Q: The target is the zinc-ribbon 15 domain-containing protein from Flavobacteriaceae, possibly just one domain of it. Target sequence: MLFLVGTRDSNIKNGTILNESCPKCEEKNTLHFSIYRKYVYITLIPLFPVGKSVYIKCNHCQESFDYEDLSENAQLQLRNEKLDRKIWMFSGSILILLAIIYNINSCANNQNETDIFIKTPTVGDIYNLKFSNGYYSNMKIDRVTKDSIYTTHNDFNAYLPHEVDDLDKAENYSNRKVSYSKKGLIELYKNDEIIKIRRSKYPIETKESEYKIPLTK
The binder is a 92-residue minibinder. Starting sequence: TIAKKIQQLYIKLIELIKKVFKFKSMSGDNKKNKKIKKELMKDAKKLEKDAKEVLKEAEESDDPDDDYDEDDILAIKIMLAIAKVIKKLLKR

A model of the two together, with the target as the first chain:
Amino acid sequence: MLFLVGTRDSNIKNGTILNESCPKCEEKNTLHFSIYRKYVYITLIPLFPVGKSVYIKCNHCQESFDYEDLSENAQLQLRNEKLDRKIWMFSGSILILLAIIYNINSCANNQNETDIFIKTPTVGDIYNLKFSNGYYSNMKIDRVTKDSIYTTHNDFNAYLPHEVDDLDKAENYSNRKVSYSKKGLIELYKNDEIIKIRRSKYPIETKESEYKIPLTK
Amino acid sequence: TIAKKIQQLYIKLIELIKKVFKFKSMSGDNKKNKKIKKELMKDAKKLEKDAKEVLKEAEESDDPDDDYDEDDILAIKIMLAIAKVIKKLLKR
């Protein structure tokens, strides 16, 4: 999609400058003002207001004037004009702020949980892995012993990190058995090769089946 | 003027937000991503510093000729808050 960035002016107030003569034609009460609020937009969505513009026109001689061309009395009247707040001009900023907060909360929660879980490997944990070739996968903890942690790797890889959780299906864990030491897992985590550890919040039925003889090949 | 400084702030913020979204859409965690993340953190810190300076200048000014109002001050505060949030997003 194209990102169109720009500014627009929205007319927010109009009126007449009272008890003031036009600087050119000297006719009284003919100076009309229009106050515009400038706002930034991206793809037609307003972000926030960034300034205002005042246009002054005499209805008698049709001459336009700048704020600085007016007498002090006229300038004071314009400065004292109450302007309505246009909240819709902030709508894009509100959306961006919410998106950023959501991303921060998601990242912080994952990091805090993983810092705890890596120290205490538990049967049923799902480790999200990043490989040196840029692909992602996961592994499931099958058994934890005093010296070793036994896992089954997922049969498939994902290209994108958010797709990895979709790989976590029972049929995808067949025969890719790998064992690790506790130090080995911590080293993988320090090297950013373990990204996230998921642990079920529900009580997980633990199968009492254990690997009696590890087969290494 | 303060109005021009506010304009420079929002332009820098928009550019920073675009860079952060592009960075988050990239997959992988490699040396190139670490360099980009460091540059984005530097940009976010500079934007925060600049926004604080403009906010302080605007709050200390009693010049009736300055072309800003309460909505402009709110815009600076919003930009400052967004910069702080981006810094936290980039920090692990």
What kind of surface does the binder face?

A: A mixed one. The target's site has strands carrying basic R37 and K52 beside greasy V40, F48 and V50, and a helix lined with L97, I100, I101 and I104. Basic R79 and R85 lie near Y67 and F90. A binder therefore has both charge and hydrophobic surface to satisfy. Poses and outcomes here are all computed; no binding has been measured. The starting design has no pose the model trusts, so its contacts can't be read.

Q: Take D66F first. D66 sits in the acidic loop before the binder's third helix, and its contacts in the starting design are unknown. I'd be much obliged if you could tell me whether this mutation improves the binder's affinity for the target.

A: Yes, predicted affinity improves, and D66F is carried forward. F66 now nestles among the target's I35, K52, S53, V54, Y67, L78 and R79. A large aromatic ring probably suits this largely greasy pocket better than a small charged group, though there is no earlier pose to compare.

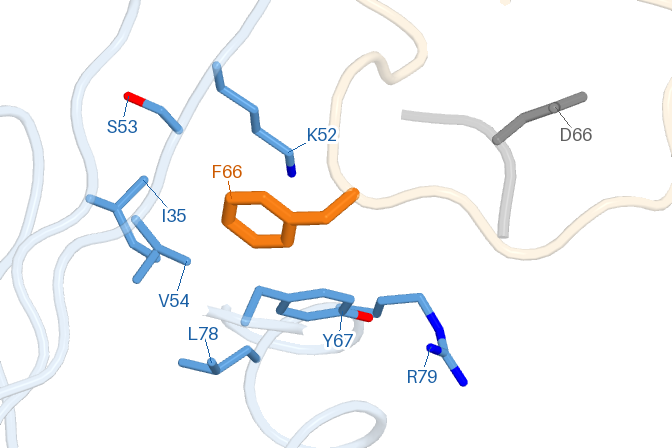
D66F, with the old side chain gray, the new one orange and target residues I35, K52, S53, V54, Y67, L78 and R79 blue. Each close-up shows one of several predicted models, with close polar atoms joined by dashes; a bond that most other predictions lack is treated as absent in the text.

Q: Three residues along the same loop, D69 forms salt bridges with the target's R37 and K52. How would D69V change the interaction with the target?

A: It is predicted to weaken it, so the parent sequence keeps D69. The mutant gives no reliable pose, and V69's contacts can't be described. The likely reason is charge: valine can't form a salt bridge with either basic residue.

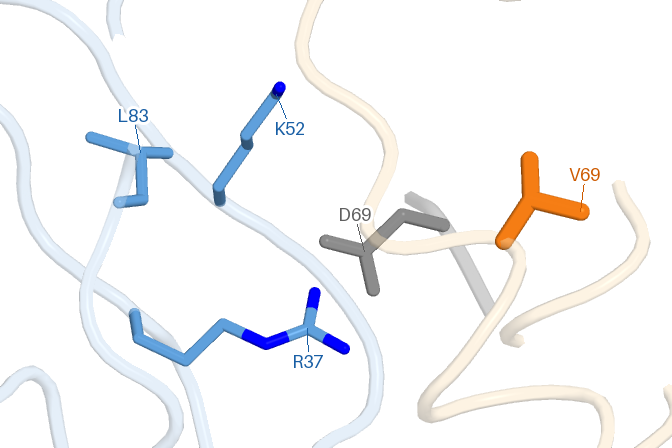
D69V, drawn with target residues R37, K52 and L83.

Q: Now the binder's last residue, R92, which only grazes the target's C107. Is the R92L variant worse at binding the target than the parent sequence?

A: No, it is predicted to be better, and R92L joins D66F in the parent. L92 lies against I104 and C107. Nearby, L89 gains contact with I100 and I104, and D71 with R37, while I78 loses S93. A greasy side chain plausibly fits this end of the target's helix better than a charged one.

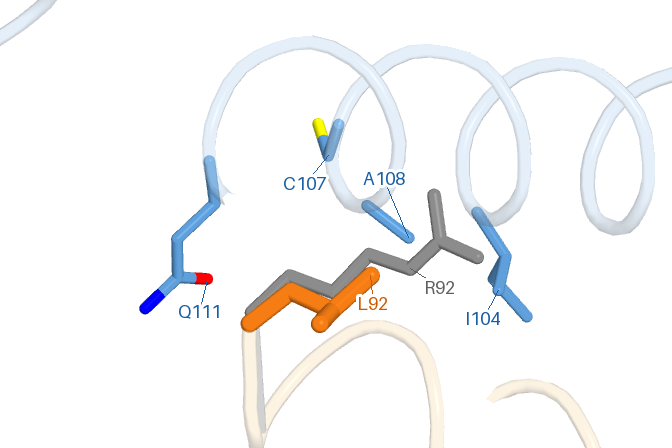
R92L, drawn with target residues I104, C107, A108 and Q111.

Q: A75 is a small residue in the third helix, resting against the target's F48. Would you expect A75I to help this binder engage the target?

A: No, it should hinder engagement, and the predicted loss is large. A75 stays. The model no longer finds a dependable pose, so there are no new contacts to cite. Isoleucine is much bulkier than alanine, and the space beside F48 may be too tight for it.

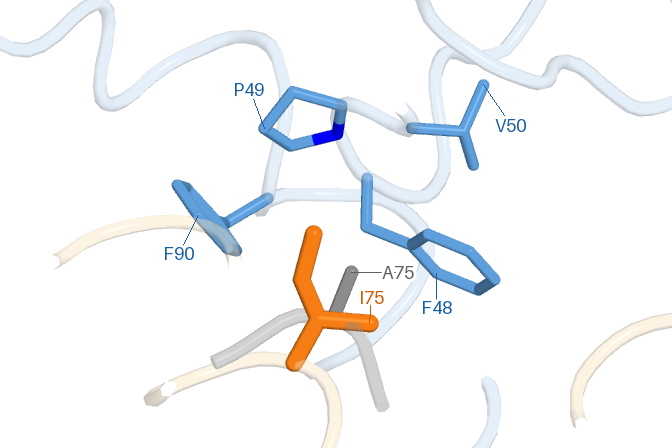
A75I, drawn with target residues F48, P49, V50 and F90.

Q: Next, a double mutant, D69S with D71H. D69 has its salt bridges to R37 and K52; D71, at the start of the third helix, forms its own with R37 and R85. Does the pair improve affinity?

A: No, predicted affinity drops sharply, and neither mutation is kept. Again no pose is credible enough to read. The pair removes two negative charges facing basic target residues, which probably hurts. The mutant can't show how much each change contributes, although D69V alone was also predicted to be worse.

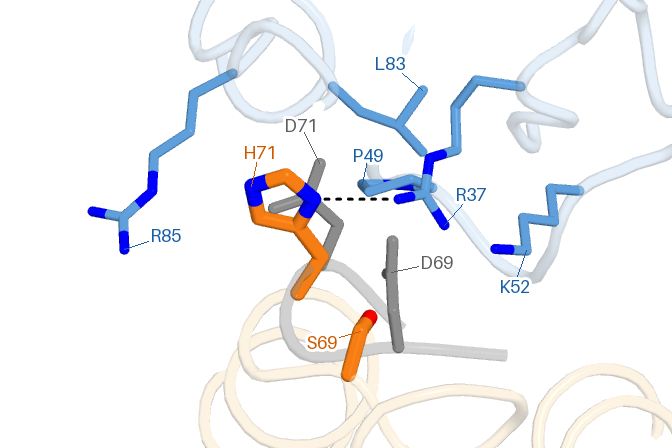
D69S and D71H, drawn with target residues R37, P49, K52, L83 and R85.

Q: Consider Q7E together with F21T, both in the first helix. Q7 lightly touches the target's K38 and V50, while F21 lies against F3. How would this pair change the interaction?

A: It likely wouldn't change it: the mutant is predicted to be about equal to the parent sequence, and neither mutation is carried forward. E7 gains a salt bridge with K38 and sits against V50, while T21 has only slight contact with F3. Y10's side chain gains a hydrogen bond to the backbone of Y41 but loses V50, L13 loses F48, and D71 loses its packing with R37. I78 regains S93. Added charge pairing may offset lost greasy contact, but the two mutations aren't separated.

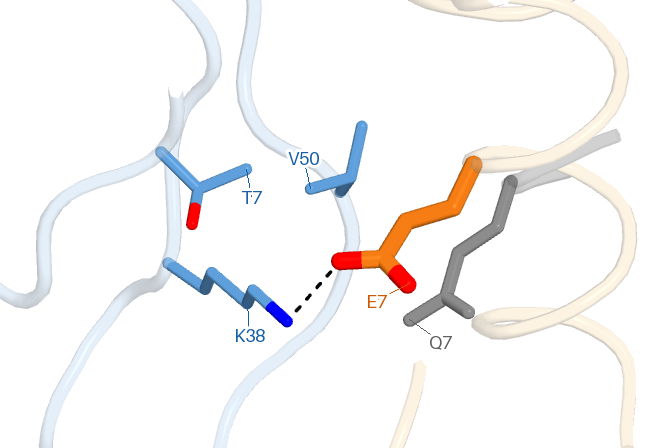
Q7E, from the double mutant with F21T, drawn with target residues T7, K38 and V50.

Q: M26 is in the loop after the first helix and has no lasting contact with the target. Is M26Q worse than the parent sequence?

A: No, it is predicted to be better, and M26Q is carried forward. Yet Q26 has no lasting target contact either, so the interface doesn't explain the gain. Glutamine is more polar, which may suit an exposed loop, but that is only a guess.

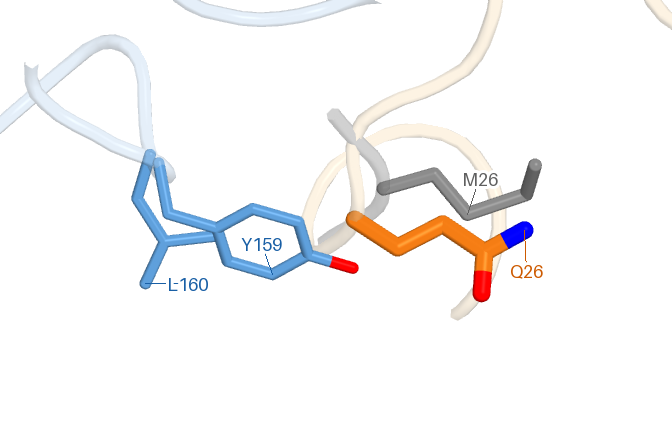
M26Q, drawn with target residues Y159 and L160.

Q: What about Y68N combined with M79Y? Y68, in the acidic loop, just brushes the target's K52; M79, in the third helix, rests on F48. Would you expect this pair to help?

A: No, it should hinder engagement, with a large predicted loss, so both original residues stay. N68 still brushes K52, but Y79 has no stable target contact. In the first helix, Y10 loses V50, L13 loses F48 and I14 loses V5. I6 does gain F48, S27's side chain bonds to the backbone of Y159, and P64's backbone bonds to Y67. The lost greasy packing probably matters, but the mutant can't say which mutation is responsible.

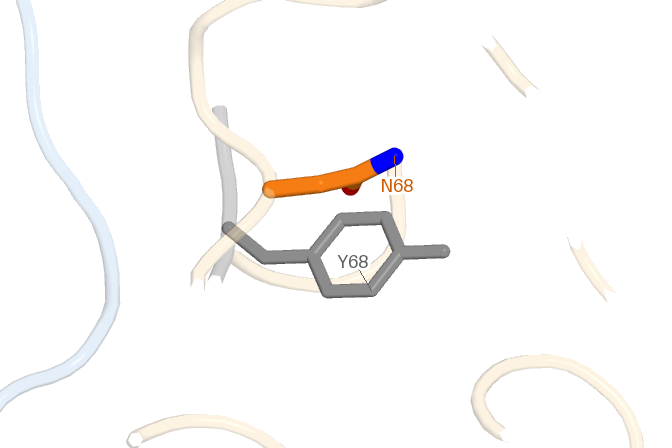
Y68N, from the double mutant with M79Y, with no target residue close enough to be drawn.

Q: Then E70I with V85T, both in the third helix. E70 is only marginally in contact with the target's R85, while V85 packs against L97 and I100. Does affinity improve?

A: No, predicted affinity drops, and the parent is unchanged. I70 has the same marginal contact with R85. T85 has only weak contact with L97, I100 and I104. S27 also loses Y159, and D71 loses its packing with R37. Threonine's polar group is probably less at home among those greasy residues than valine, but E70I may contribute too.

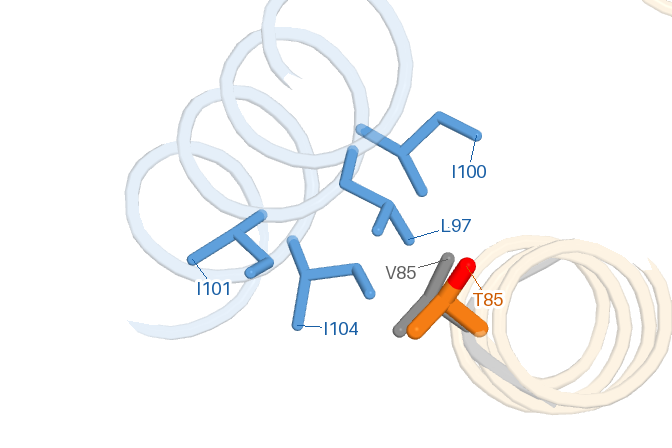
V85T, from the double mutant with E70I, drawn with target residues L97, I100, I101 and I104.

Q: Here is another third-helix pair, A75P with I82D. A75 sits against F48, and I82 against the target's I96 and L97. How would these mutations change the interaction?

A: They are predicted to weaken it greatly, and neither is kept. No trustworthy pose remains to show new contacts. Proline tends to disrupt helices, and aspartate puts a charge where I82 met greasy residues. Either could do the damage; this mutant doesn't separate them.

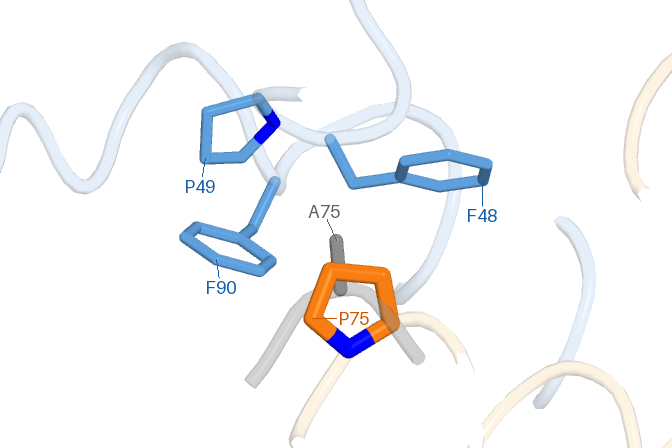
A75P, from the double mutant with I82D, drawn with target residues F48, P49 and F90.

Q: Y10, in the first helix, packs against the target's V40, F48 and V50. Y10F removes just its hydroxyl group. Is that variant worse than the parent sequence?

A: Yes, it is predicted to be worse, so Y10 stays. F10 keeps V40 and F48 and gains V5 and L47, but loses V50. Q7 picks up V50, and S27's side chain bonds to the backbone of Y159. Meanwhile L13 loses F48, D71 loses its packing with R37, and V85 loses L97. The missing hydroxyl may matter, since the aromatic ring is still there, but the mixed contacts don't settle it.

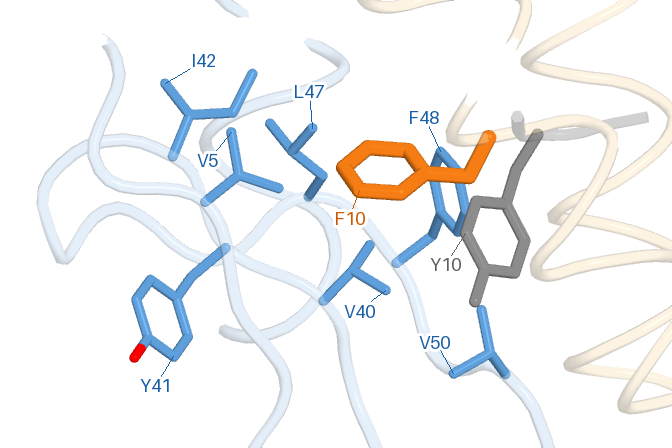
Y10F, drawn with target residues V5, V40, Y41, I42, L47, F48 and V50.

Q: Back to Y68 with its light touch on K52, this time as the single mutation Y68M. Would you expect it to help?

A: No, it should hinder engagement, and the predicted loss is large. Y68 remains in the parent. M68 has no lasting target contact. Y10's side chain bonds to the backbone of Y41 but loses V50, L13 loses F48, and V85 loses L97. Losing the aromatic, polar tyrosine may disturb the loop, but its slight contact with K52 can't account for so large a drop.

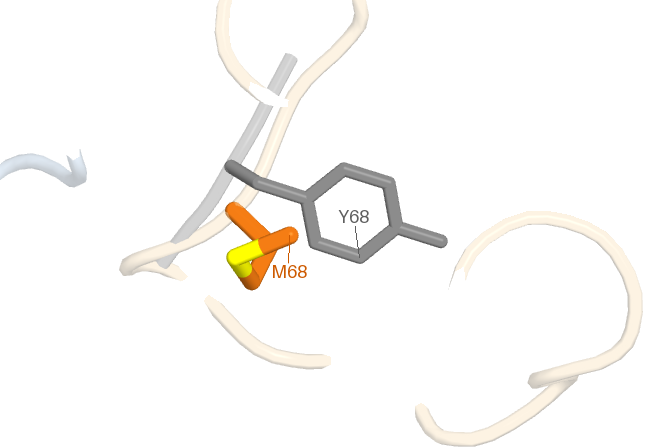
Y68M, with no target residue close enough to be drawn.

Q: M79 also comes up alone, as M79L. The methionine rests on the target's F48. Does leucine there improve affinity?

A: No, predicted affinity falls heavily, and M79 is retained. L79 barely reaches F48. Y10 loses V50 and D71 loses its packing with R37, although I17 gains I96 and S27's side chain bonds to the backbone of Y159. Leucine is greasy too, so shape is the likelier issue: methionine is longer and more flexible.

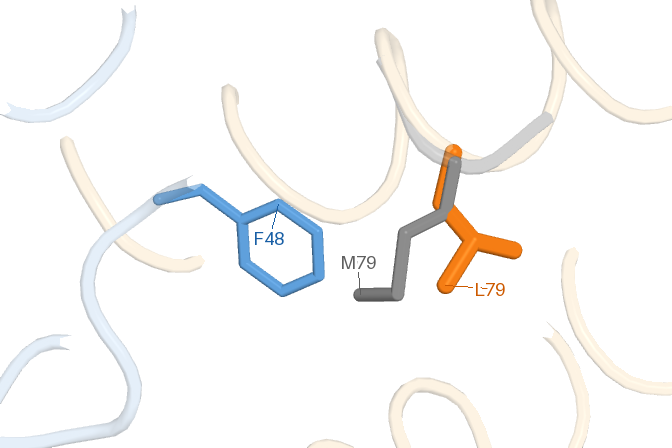
M79L, drawn with target residue F48.

Q: Now I6M with V85L. I6, in the first helix, has no steady contact with the target; V85 packs against L97 and I100. How would the pair change the interaction?

A: It is predicted to strengthen it, and both mutations are carried forward. M6 reaches V50, while L85 packs against I101 and I104 instead of L97 and I100. L92 gains A108, though L89 loses I100. Larger greasy side chains probably cover more of this hydrophobic surface, but the gain can't be divided between the two.

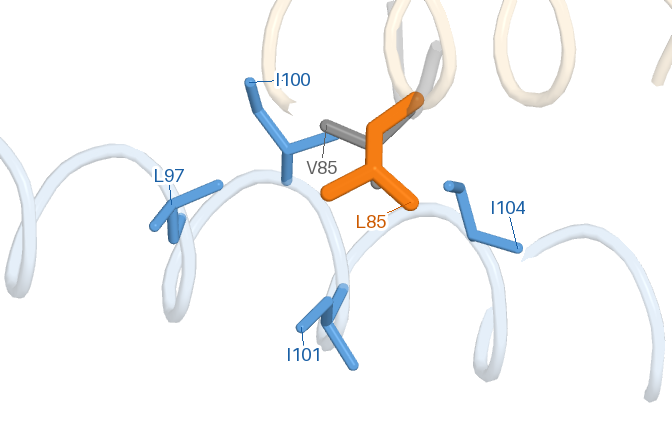
V85L, from the double mutant with I6M, drawn with target residues L97, I100, I101 and I104.

Q: E70 has its faint contact with the target's R85. Is E70D worse than the parent sequence?

A: No, it is predicted to be equivalent, and the parent keeps E70. D70 touches R85 just as faintly, and D71 gains contact with P49. The negative charge is preserved on a slightly shorter side chain, which fits the small effect.

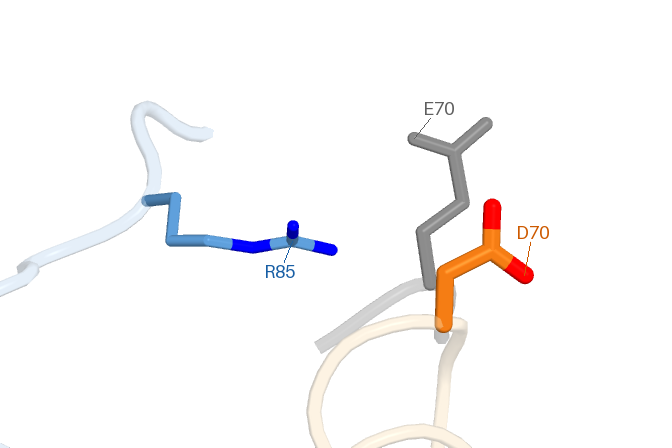
E70D, drawn with target residue R85.

Q: And D67E, in the acidic loop? D67 pairs with the target's K52 through a backbone-to-backbone hydrogen bond. Would you expect the mutation to help?

A: Engagement seems unaffected in the prediction, so D67 stays. E67 keeps the same backbone bond. That bond doesn't use the side chain, and the charge is unchanged, so a neutral result is reasonable.

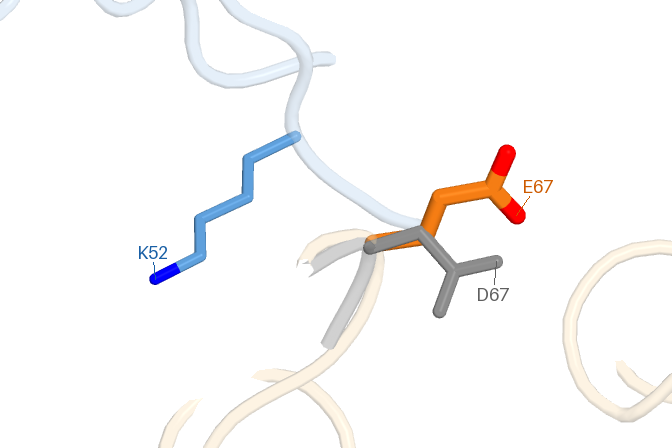
D67E, drawn with target residue K52.

Q: Which design comes out on top, then?

A: The parent sequence carrying I6M, M26Q, D66F, V85L and R92L. It is predicted to be far better than the starting design, and its modelled interface is confident. Final sequence: TIAKKMQQLYIKLIELIKKVFKFKSQSGDNKKNKKIKKELMKDAKKLEKDAKEVLKEAEESDDPDFDYDEDDILAIKIMLAIAKLIKKLLKL

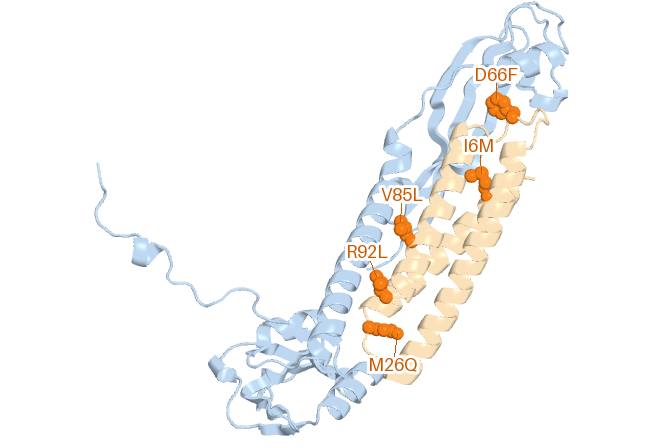
The whole final complex, with the target pale blue, the binder pale orange and the side chains that differ from the start shown as orange spheres.

Q: So what does this target want from a binder?

A: The predictions favor a greasy interface with a few well-placed acids. At position 66, a large aromatic suits the pocket around I35, V54 and Y67. At 69 and 71, keep acids facing R37, K52 and R85; the case is firmer for 69, since 71 changed only alongside it.

In the third helix, keep 75 small beside F48 and keep methionine at 79, where even leucine is predicted to cost a lot. Position 82 looks best left greasy, though its only test came with a proline at 75. Greasy residues also suit 85 and 92 along the target's helix; leucine is favored at both, with some doubt at 85 because its changes came in pairs.

In the first helix, tyrosine is favored over phenylalanine at 10, and methionine at 6 is promising but not isolated. Keep Y68 despite its slight contact. Positions 67 and 70 tolerate a swap between the two acids. Glutamine at 26 is favored for reasons the contacts don't reveal.

Above all, avoid removing the acids that face basic residues, adding bulk at 75, or putting polar or charged groups against the target's greasy helix.